Mutational analysis of a minibinder against a winged helix-turn-helix domain-containing protein

The target was a winged helix-turn-helix domain-containing protein from Pseudomonadota, possibly a single domain of it.

Target sequence: MRKVTIKAESLRAAGERFKRTWKTGQAEGEFITFENGDLMLQTLTRKRWELINTLMNRGAMGVRELARSVNRDPKNVHTDIAALKEIGLVTDIEGRVTVPYDEIDYIVARPKRTAVNA

Starting binder sequence: SKSKKELKKELLDLIKELIEKLKGDKKKSKRLKIAYDFLKNKNFKISKKKIESVIDEVKKYVKEIDSEKVFEAIEKLFQ

Predicted starting complex, target first:
């Protein structure tokens, strides 16, 4: 089972996570992160989520078949798939596109909230 | 000159080269692989000048096969 966490993460927070993973020698998970929530929303639109869901439910397929599945213009689906490949959420295998994750955690959280000690 | 995307690819290729040089050291190569995957999957903004400076340092330390110095150089991207 392979999971990715999608969230906003400041440059400083990313640096602290990078330092921790180096010191421990253990990855804290797989992440696709954006500088802020506005960029997350601009990138992961409703129509792009429809493509992700279709690929996760039906498996790898060609872009023309995907476009038919969602009743969209293949050129526009190609553009969306290119954007999803660039951020690492979609990969191309032998001319077919797929989501290489079994689970996606999409997280919106208040930054820098420290838990109160009991 | 090179785009940010080309510079990022160059940095990732340098880390991959060091991973190969250190394949006999499982601890160091594993840590470098984690760094490689971290950088590959980051969508953040860093100036071209900063990336170029870090690449120059990383080139030096890859030649010296010094994974700790490579890490320290890469960490400067996040300051």
């Amino acid at each position: 089972m392979r999971k990715v966490t999608i969230k906003a993460e400041s440059l400083r927070a990313a640096g602290e996570r990078f330092k921790r993973t180096w010191k421990t020698g253990q990855a804290e998970g797989e992440f696709i992160t954006f500088e802020n929530g506005d960029l997350m929303l601009q990138t992961l639109t409703r129509k792009r989520w429809e493509l992700i869901n279709t690929l996760m439910n039906r498996g790898a397929m060609g872009v023309r078949e995907l476009a038919r599945s969602v009743n969209r213009d293949p050129k526009n689906v190609h553009t969306d798939i290119a954007a999803l490949k660039e951020i690492g959420l979609v990969t191309d295998i032998e001319g077919r596109v797929t989501v290489p994750y079994d689970e996606i955690d999409y997280i919106v959280a208040r930054p820098k909230r420290t838990a109160v000690n009991a | 000159s090179k785009s940010k995307k080309e510079l990022k690819k160059e940095l990732l290729d340098l880390i991959k080269e060091l991973i190969e040089k250190l394949k006999g050291d499982k601890k160091k190569s594993k840590r470098l692989k984690i760094a490689y995957d971290f950088l590959k999957n980051k969508n953040f903004k860093i100036s071209k000048k900063k990336i170029e400076s870090v690449i120059d340092e990383v080139k030096k330390y890859v030649k010296e096969i010094d994974s700790e110095k490579v890490f320290e150089a890469i960490e400067k991207l996040f300051q």

All structures and binding effects described here were computed, and would need confirmation by experiment.

(1) Binder isoleucine 34 was mutated to leucine and leucine 77 to phenylalanine. Ile34 had rested against target Gly25 and Gln26, while Leu77 had grazed target Leu11. Upon these mutations, the complex was predicted to form about as readily, and the starting design remained the running best. Leu34 additionally reached target Thr21 and Ala27, Phe77 stayed peripheral, and binder Ile46 lost its packing against target Leu11. The gains and the loss may have offset each other.

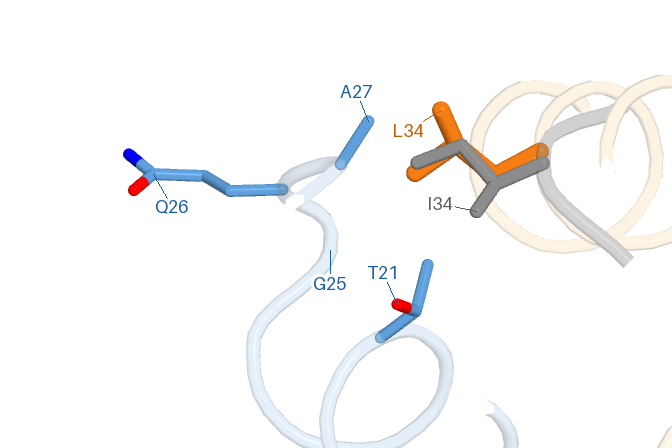
Isoleucine 34 to leucine, with the old side chain in gray, the new one in orange, and target Thr21, Gly25, Gln26 and Ala27 in blue. Only one of the repeated predictions is pictured each time, with dashes for its possible hydrogen bonds; the text goes by what most predictions agree on, which may be fewer bonds.

(2) Binder arginine 31 was mutated to glutamate, lysine 42 to arginine and phenylalanine 78 to leucine. On the target, Arg31 had packed against Trp22 and hydrogen-bonded to its backbone, Lys42 had engaged Glu9, Ala14 and Thr33, and Phe78 had covered Leu11, Ala14, Gly15 and Phe18. Introducing these mutations gave a steep decline in predicted binding. The mutant could not be placed reliably on the target, so no contacts were available to explain the decline.

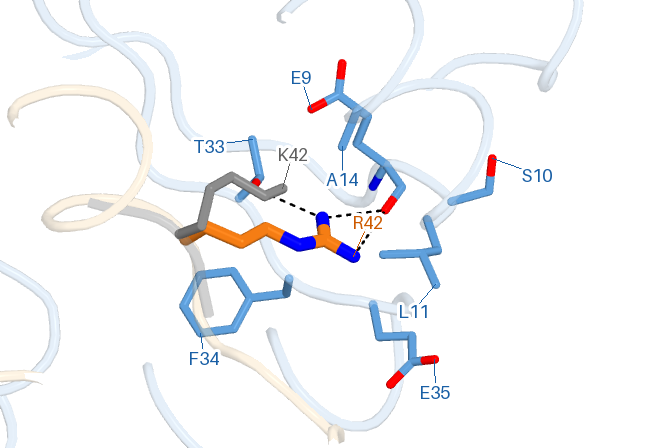
Lysine 42 to arginine, shown with target residues including Glu9, Ala14 and Thr33.

(3) Binder phenylalanine 71 was mutated to leucine and phenylalanine 78 to lysine. Both lay on helix 4, with Phe71 against target Phe18, Lys19 and Trp22 and Phe78 on the adjoining nonpolar patch. The binder bearing these mutations was predicted to underperform the running best by a wide margin. No dependable binding mode emerged. Burying a charged lysine on that patch would plausibly be costly, although this mutation was not tested alone.

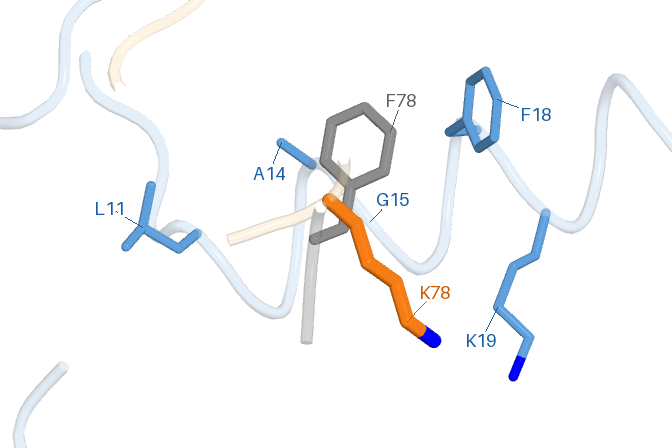
Phenylalanine 78 to lysine, with target Leu11, Ala14, Gly15, Phe18 and Lys19.

(4) Binder lysine 45 was mutated to serine and phenylalanine 71 to glycine. Lys45, in a loop, had only brushed target Glu35, whereas Phe71 had lain against target Phe18, Lys19 and Trp22. Relative to the running best, the pair seemed to favor complex formation in the model, and both were carried forward. Ser45 hydrogen-bonded to target Glu35 through its backbone and side chain, and binder Asn41 and Asn43 gained backbone pairing with target Thr33 and Glu35, respectively. Gly71 made little contact, and binder Glu75 traded its salt bridge to target Lys19 for packing against target Phe18. The strand-like pairing may have outweighed the loss of the aromatic ring.

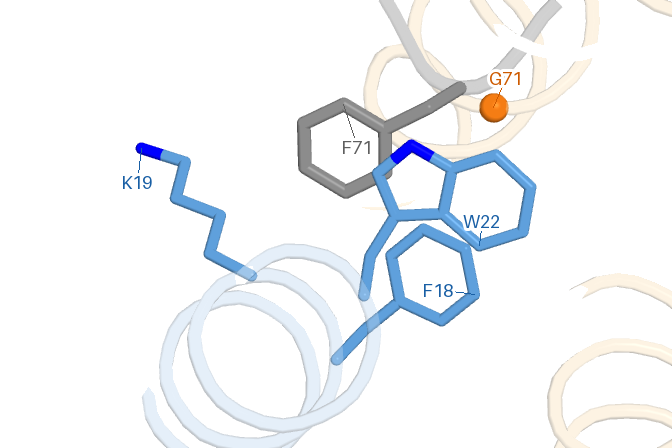
Phenylalanine 71 to glycine, with target Phe18, Lys19 and Trp22.

(5) Binder glycine 71 was mutated to proline and glutamate 75 to aspartate. Gly71 had skimmed target Phe18 and Trp22, and Glu75 had leaned on target Phe18 and Lys19. With these swapped in, the design ended up a far weaker predicted binder. It had no well-defined position on the target. Proline lacks the amide hydrogen used in helical bonding and aspartate is a poor helix former, so helix 4 may have been disrupted.

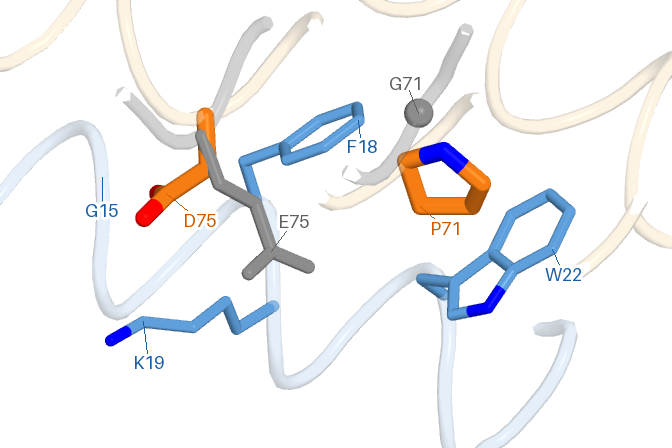
Glutamate 75 to aspartate and glycine 71 to proline, with target Gly15, Phe18, Lys19 and Trp22.

(6) Binder leucine 39 was mutated to phenylalanine, lysine 42 to leucine and isoleucine 51 to glutamine. Only Lys42 had made steady contact, including a salt bridge to target Glu9 and a hydrogen bond to target Thr33. Predicted affinity, with the running best as reference, increased greatly, and all three mutations were retained. Leu42 made only light contact, and Phe39 and Gln51 none that persisted. However, binder Phe44 gained packing against target Glu9 and Ser10, and binder Asn41 hydrogen-bonded to the backbone of target Phe31. Removing the lysine may have let the loop settle more closely, though the other mutations could have acted through the binder's fold.

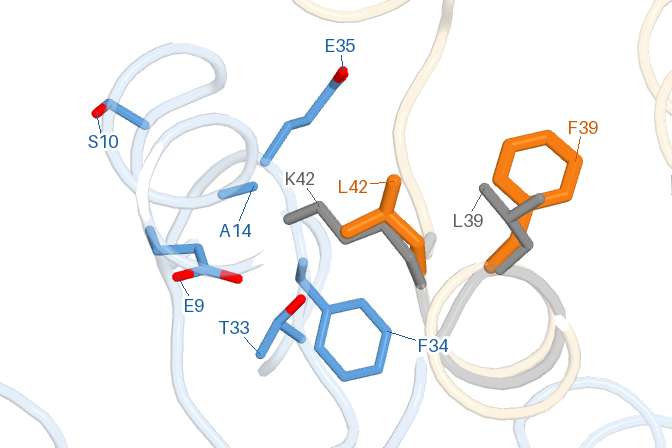
Lysine 42 to leucine and leucine 39 to phenylalanine, with target residues including Glu9, Ser10, Ala14 and Thr33.

(7) Binder glycine 71 was mutated to leucine and glutamate 75 to alanine. Gly71 had scarcely reached target Phe18 and Trp22, while Glu75 had lain against target Phe18 and Lys19. Upon mutation, the complex was predicted to form less readily. Ala75 kept only the Phe18 contact. Binder Leu71, Glu68 and Glu72 engaged target Trp22, but binder Leu32 and Ala35 lost it, suggesting that helix 4 gained the tryptophan at the expense of helix 2.

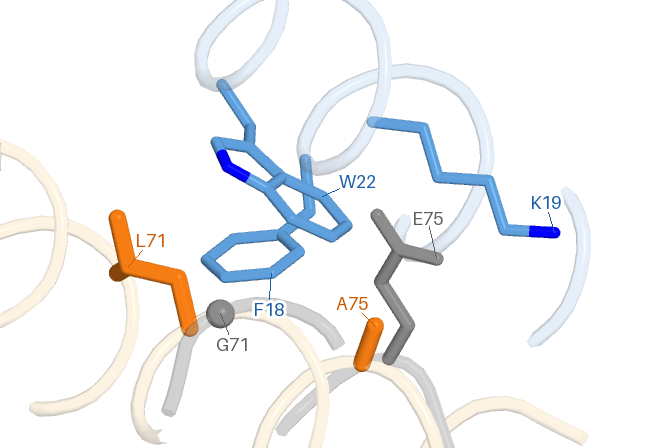
Glutamate 75 to alanine and glycine 71 to leucine, with target Phe18, Lys19 and Trp22.

(8) Binder serine 29 was mutated to tyrosine and asparagine 43 to lysine. Ser29 had made no lasting contact, whereas Asn43 had paired with the backbone of target Thr33 and Glu35 and touched target Phe34 and Ile87. Introducing the pair produced a large decline in computed binding. Tyr29 stayed off the target, Lys43 kept only Ile87, and binder Asn41 lost target Phe31 and Ile32. The asparagine side chain had also hydrogen-bonded to the Thr33 backbone, and probably helped hold the loop in register.

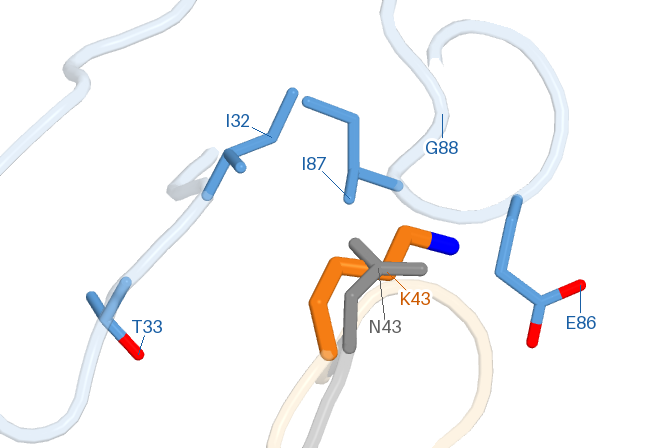
Asparagine 43 to lysine, with the old binder superposed on the new pose, beside target Ile32, Thr33, Glu86, Ile87 and Gly88.

(9) Binder phenylalanine 38 was mutated to isoleucine, phenylalanine 44 to glutamate and glycine 71 to asparagine. On the target, Phe38 had covered Ala14, Arg17 and Phe18, Phe44 had spanned Glu9 to Leu11 and Thr33 to Glu35, and Gly71 had made little contact. The binder bearing these mutations fell far short of the running best in the prediction. Ile38 met target Phe18 and Thr21, and Asn71 met target Phe18 and Trp22. Glu44 hydrogen-bonded to the backbone of target Leu11 but lost much of the ring's packing and lay near target Glu35, where charge repulsion likely contributed.

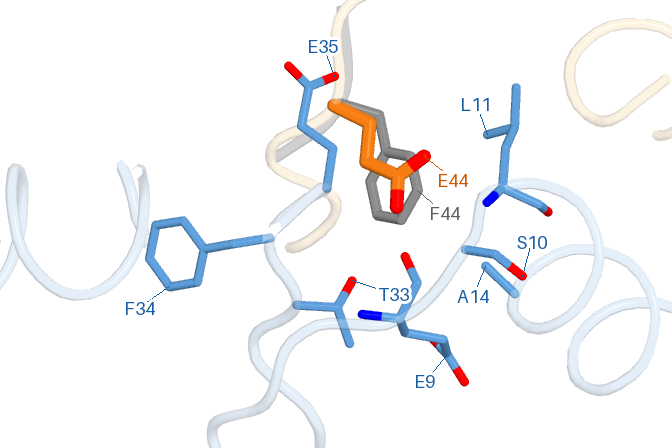
Phenylalanine 44 to glutamate, with target residues including Glu9, Leu11, Thr33 and Glu35.

(10) Binder lysine 30 was mutated to histidine and leucine 32 to tyrosine, both on helix 2. Lys30 had grazed target Gly25, and Leu32 had rested on target Trp22. Relative to the running best, the mutations seemed to strongly disfavor the modelled complex. Both positions kept their contacts, but binder Ala35 lost target Phe18 and Trp22, while binder Phe39 reached that same Phe18. The bulkier tyrosine may have shifted the helix.

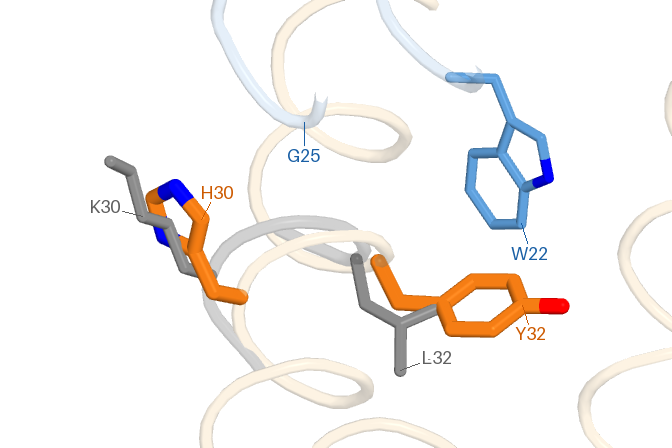
Leucine 32 to tyrosine and lysine 30 to histidine, with target Trp22 and Gly25.

(11) Binder arginine 31 was mutated to isoleucine, lysine 40 to arginine and phenylalanine 44 to tyrosine. On the target, Arg31 had hydrogen-bonded to the Trp22 backbone, Lys40 had brushed Lys85, Glu86 and Gly88, and Phe44 had bridged the segments around Ser10 and Phe34. With these swapped in, the mutant ended up a much weaker binder in the model. Tyr44 kept the ring's packing and added hydrogen bonds to target Glu9 and Thr33, and Arg40 bonded to the backbone of target Lys85. Ile31 touched target Trp22 and Gly25 without the hydrogen bond. That loss, or the cost of desolvating the tyrosine hydroxyl, may have outweighed the new bonds.

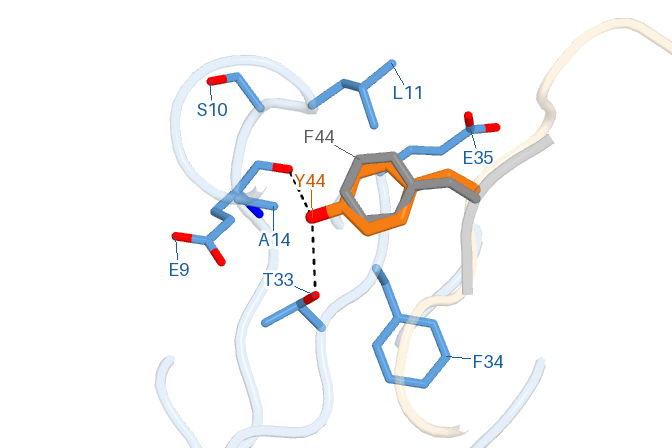
Phenylalanine 44 to tyrosine, with target residues including Glu9, Ser10, Thr33 and Phe34.

(12) Binder lysine 30 was mutated to phenylalanine and phenylalanine 78 to tyrosine. Lys30 had lightly touched target Gly25, and Phe78 had covered target Leu11, Ala14, Gly15 and Phe18. Computed affinity decreased sharply against the running best. Phe30 packed against Gly25, but Tyr78 held no stable contact, and binder Ile34 lost target Gln26 and Ala27. The nonpolar patch probably could not accommodate the added hydroxyl.

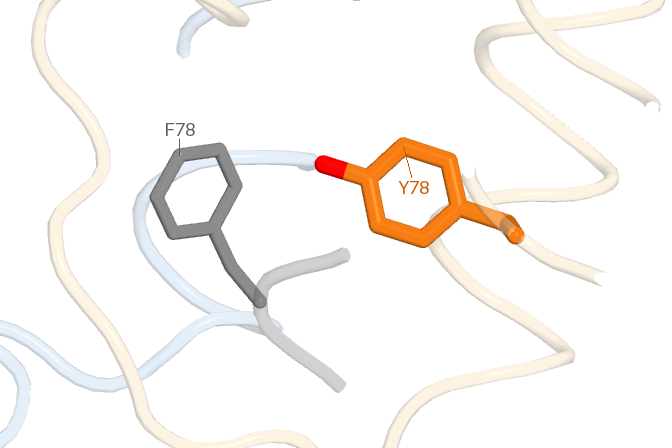
Phenylalanine 78 to tyrosine, with the old binder superposed on the new pose and no target residue near enough to be drawn.

(13) Binder lysine 5 was mutated to aspartate, arginine 31 to leucine and phenylalanine 44 to tyrosine. Lys5 had formed a salt bridge with target Glu86, Arg31 had held target Trp22, and Phe44 had lain between the target segments around Ser10 and Phe34. Upon these mutations, the complex was expected to form far less readily. Asp5 faced Glu86 with a like charge, Leu31 kept the packing but lost the hydrogen bond, and Tyr44 behaved as in mutant 11. Repulsion may have contributed, but both mutants combined Tyr44 with loss of Arg31, so the effects could not be separated.

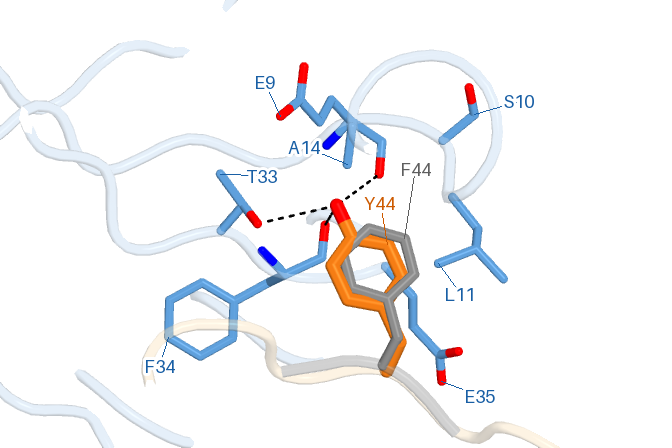
Phenylalanine 44 to tyrosine, beside target residues including Glu9, Leu11, Thr33 and Glu35.

(14) Binder leucine 42 and serine 45 were each mutated back to lysine. Leu42 had skimmed target Glu9, Ala14 and Thr33, and the Ser45 backbone had hydrogen-bonded to target Glu35. Introducing the lysines brought a large decline in predicted binding. Lys42 did not recover its earlier salt bridge, Lys45 merely packed against Glu35, and binder Asn41 lost target Phe31, Ile32 and Thr33. Long, charged side chains here appeared to interfere with the loop's backbone pairing.

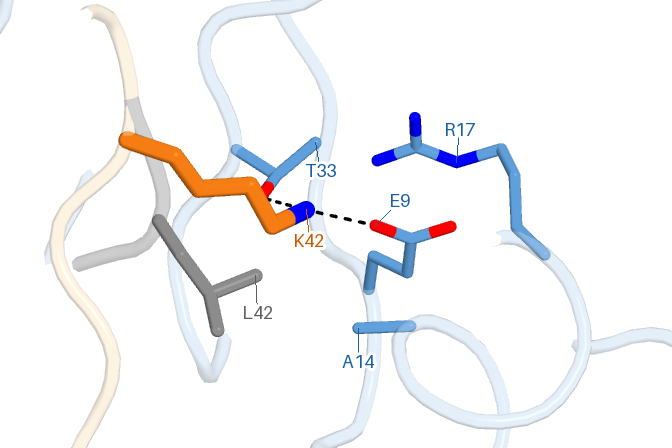
Leucine 42 to lysine, with target Glu9, Ala14, Arg17 and Thr33.

(15) Binder isoleucine 34 was mutated to leucine and leucine 42 to methionine. Ile34 had lain against target Thr21, Gln26 and Ala27, while Leu42 had made only glancing contacts. The binder bearing both was predicted to outperform the running best, and replaced it. Leu34 exchanged target Ala27 for Gly25, binder Lys30 gained a hydrogen bond to that glycine's backbone, and Met42 grazed target Leu11 and Thr33. Because Leu34 had brought no net gain in mutant 1, the benefit may have depended on Met42 or on the changed background.

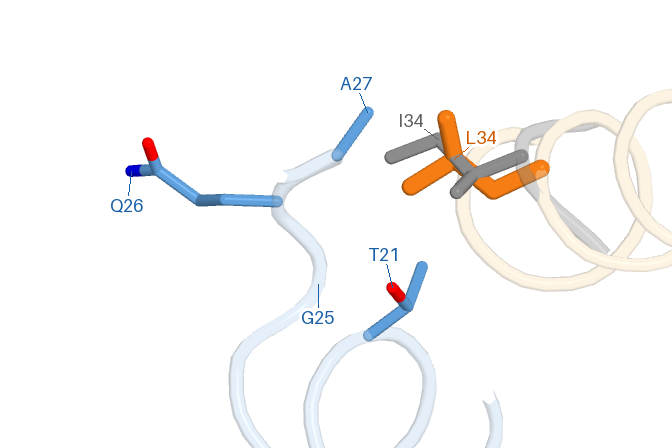
Isoleucine 34 to leucine, with target Thr21, Gly25, Gln26 and Ala27.

(16) Binder lysine 5 was mutated to arginine, isoleucine 46 to methionine and phenylalanine 78 to leucine. Lys5 had paired with target Glu86, Ile46 had brushed target Leu11, and Phe78 had covered the nonpolar patch. Relative to the running best, the mutations seemed to leave predicted complex formation about unchanged, and they were not retained. Arg5 preserved the salt bridge, Met46 made no steady contact, and Leu78 kept target Gly15 and Phe18. A smaller hydrophobic residue apparently sufficed here, suggesting that Leu78 alone might not explain mutant 2.

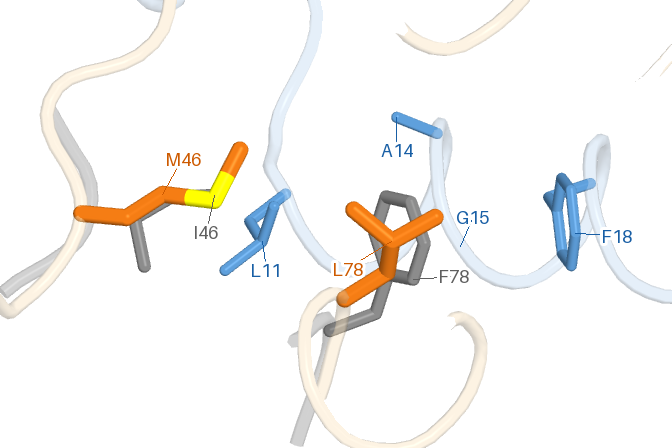
Phenylalanine 78 to leucine and isoleucine 46 to methionine, with target Leu11, Ala14, Gly15 and Phe18.

(17) Binder leucine 34 was mutated to valine and phenylalanine 38 to tyrosine. Leu34 had touched target Thr21, Gly25 and Gln26, and Phe38 had covered target Ala14, Arg17 and Phe18. With these swapped in, the mutant was predicted to bind much like the running best, which was kept. Val34 retained only Thr21, whereas Tyr38 lay against target Arg17, Thr21 and Phe31 and hydrogen-bonded to the backbone of target Glu28 and Gly29. These gains may have balanced the reduced packing and the hydrogen bonds lost from binder Lys30 and Asn41.

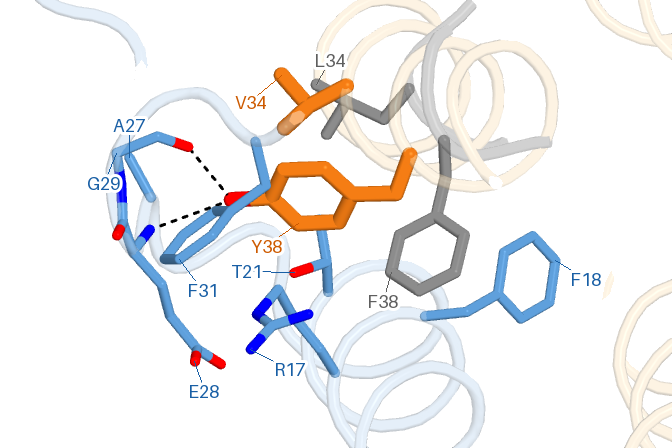
Phenylalanine 38 to tyrosine and leucine 34 to valine, with target residues including Arg17, Thr21, Glu28, Gly29 and Phe31.

The best design overall was mutant 15, which differed from the start by Leu34, Phe39, Met42, Ser45, Gln51 and Gly71. Its interface was modelled with confidence, and its predicted binding was far better than that of the starting design.

Final binder sequence: SKSKKELKKELLDLIKELIEKLKGDKKKSKRLKLAYDFFKNMNFSISKKKQESVIDEVKKYVKEIDSEKVGEAIEKLFQ

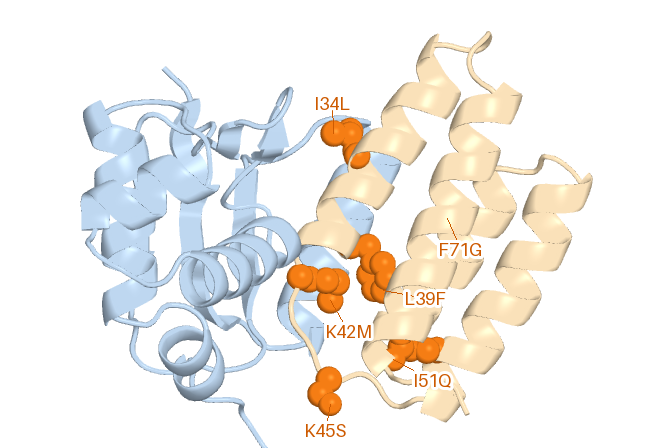
The final complex, with the target in pale blue, the binder in pale orange and side chains differing from the start as orange spheres.

The predictions favored a binder that covered the target helix around Phe18 and Trp22 while pairing with the target backbone from Phe31 to Glu35. Because mutations were always combined, preferences at single positions remained inferences. Against the helix, the favored binder residues were Arg31 for its hydrogen bond, compact nonpolar Leu32 and Ala35, an aliphatic residue at 34, an aromatic at 38, Gly71, Ile74, Glu75, and phenylalanine or leucine at 78. Along the strand, they were Asn41, Asn43 and Phe44, with uncharged leucine or methionine at 42 and a small serine at 45. Lysine or arginine at binder position 5 complemented target Glu86. The predictions argued against lysine or tyrosine at binder position 78, proline in helix 4, added bulk at 32, lysines at 42, 43 and 45, and acidic side chains facing target Glu35 or Glu86.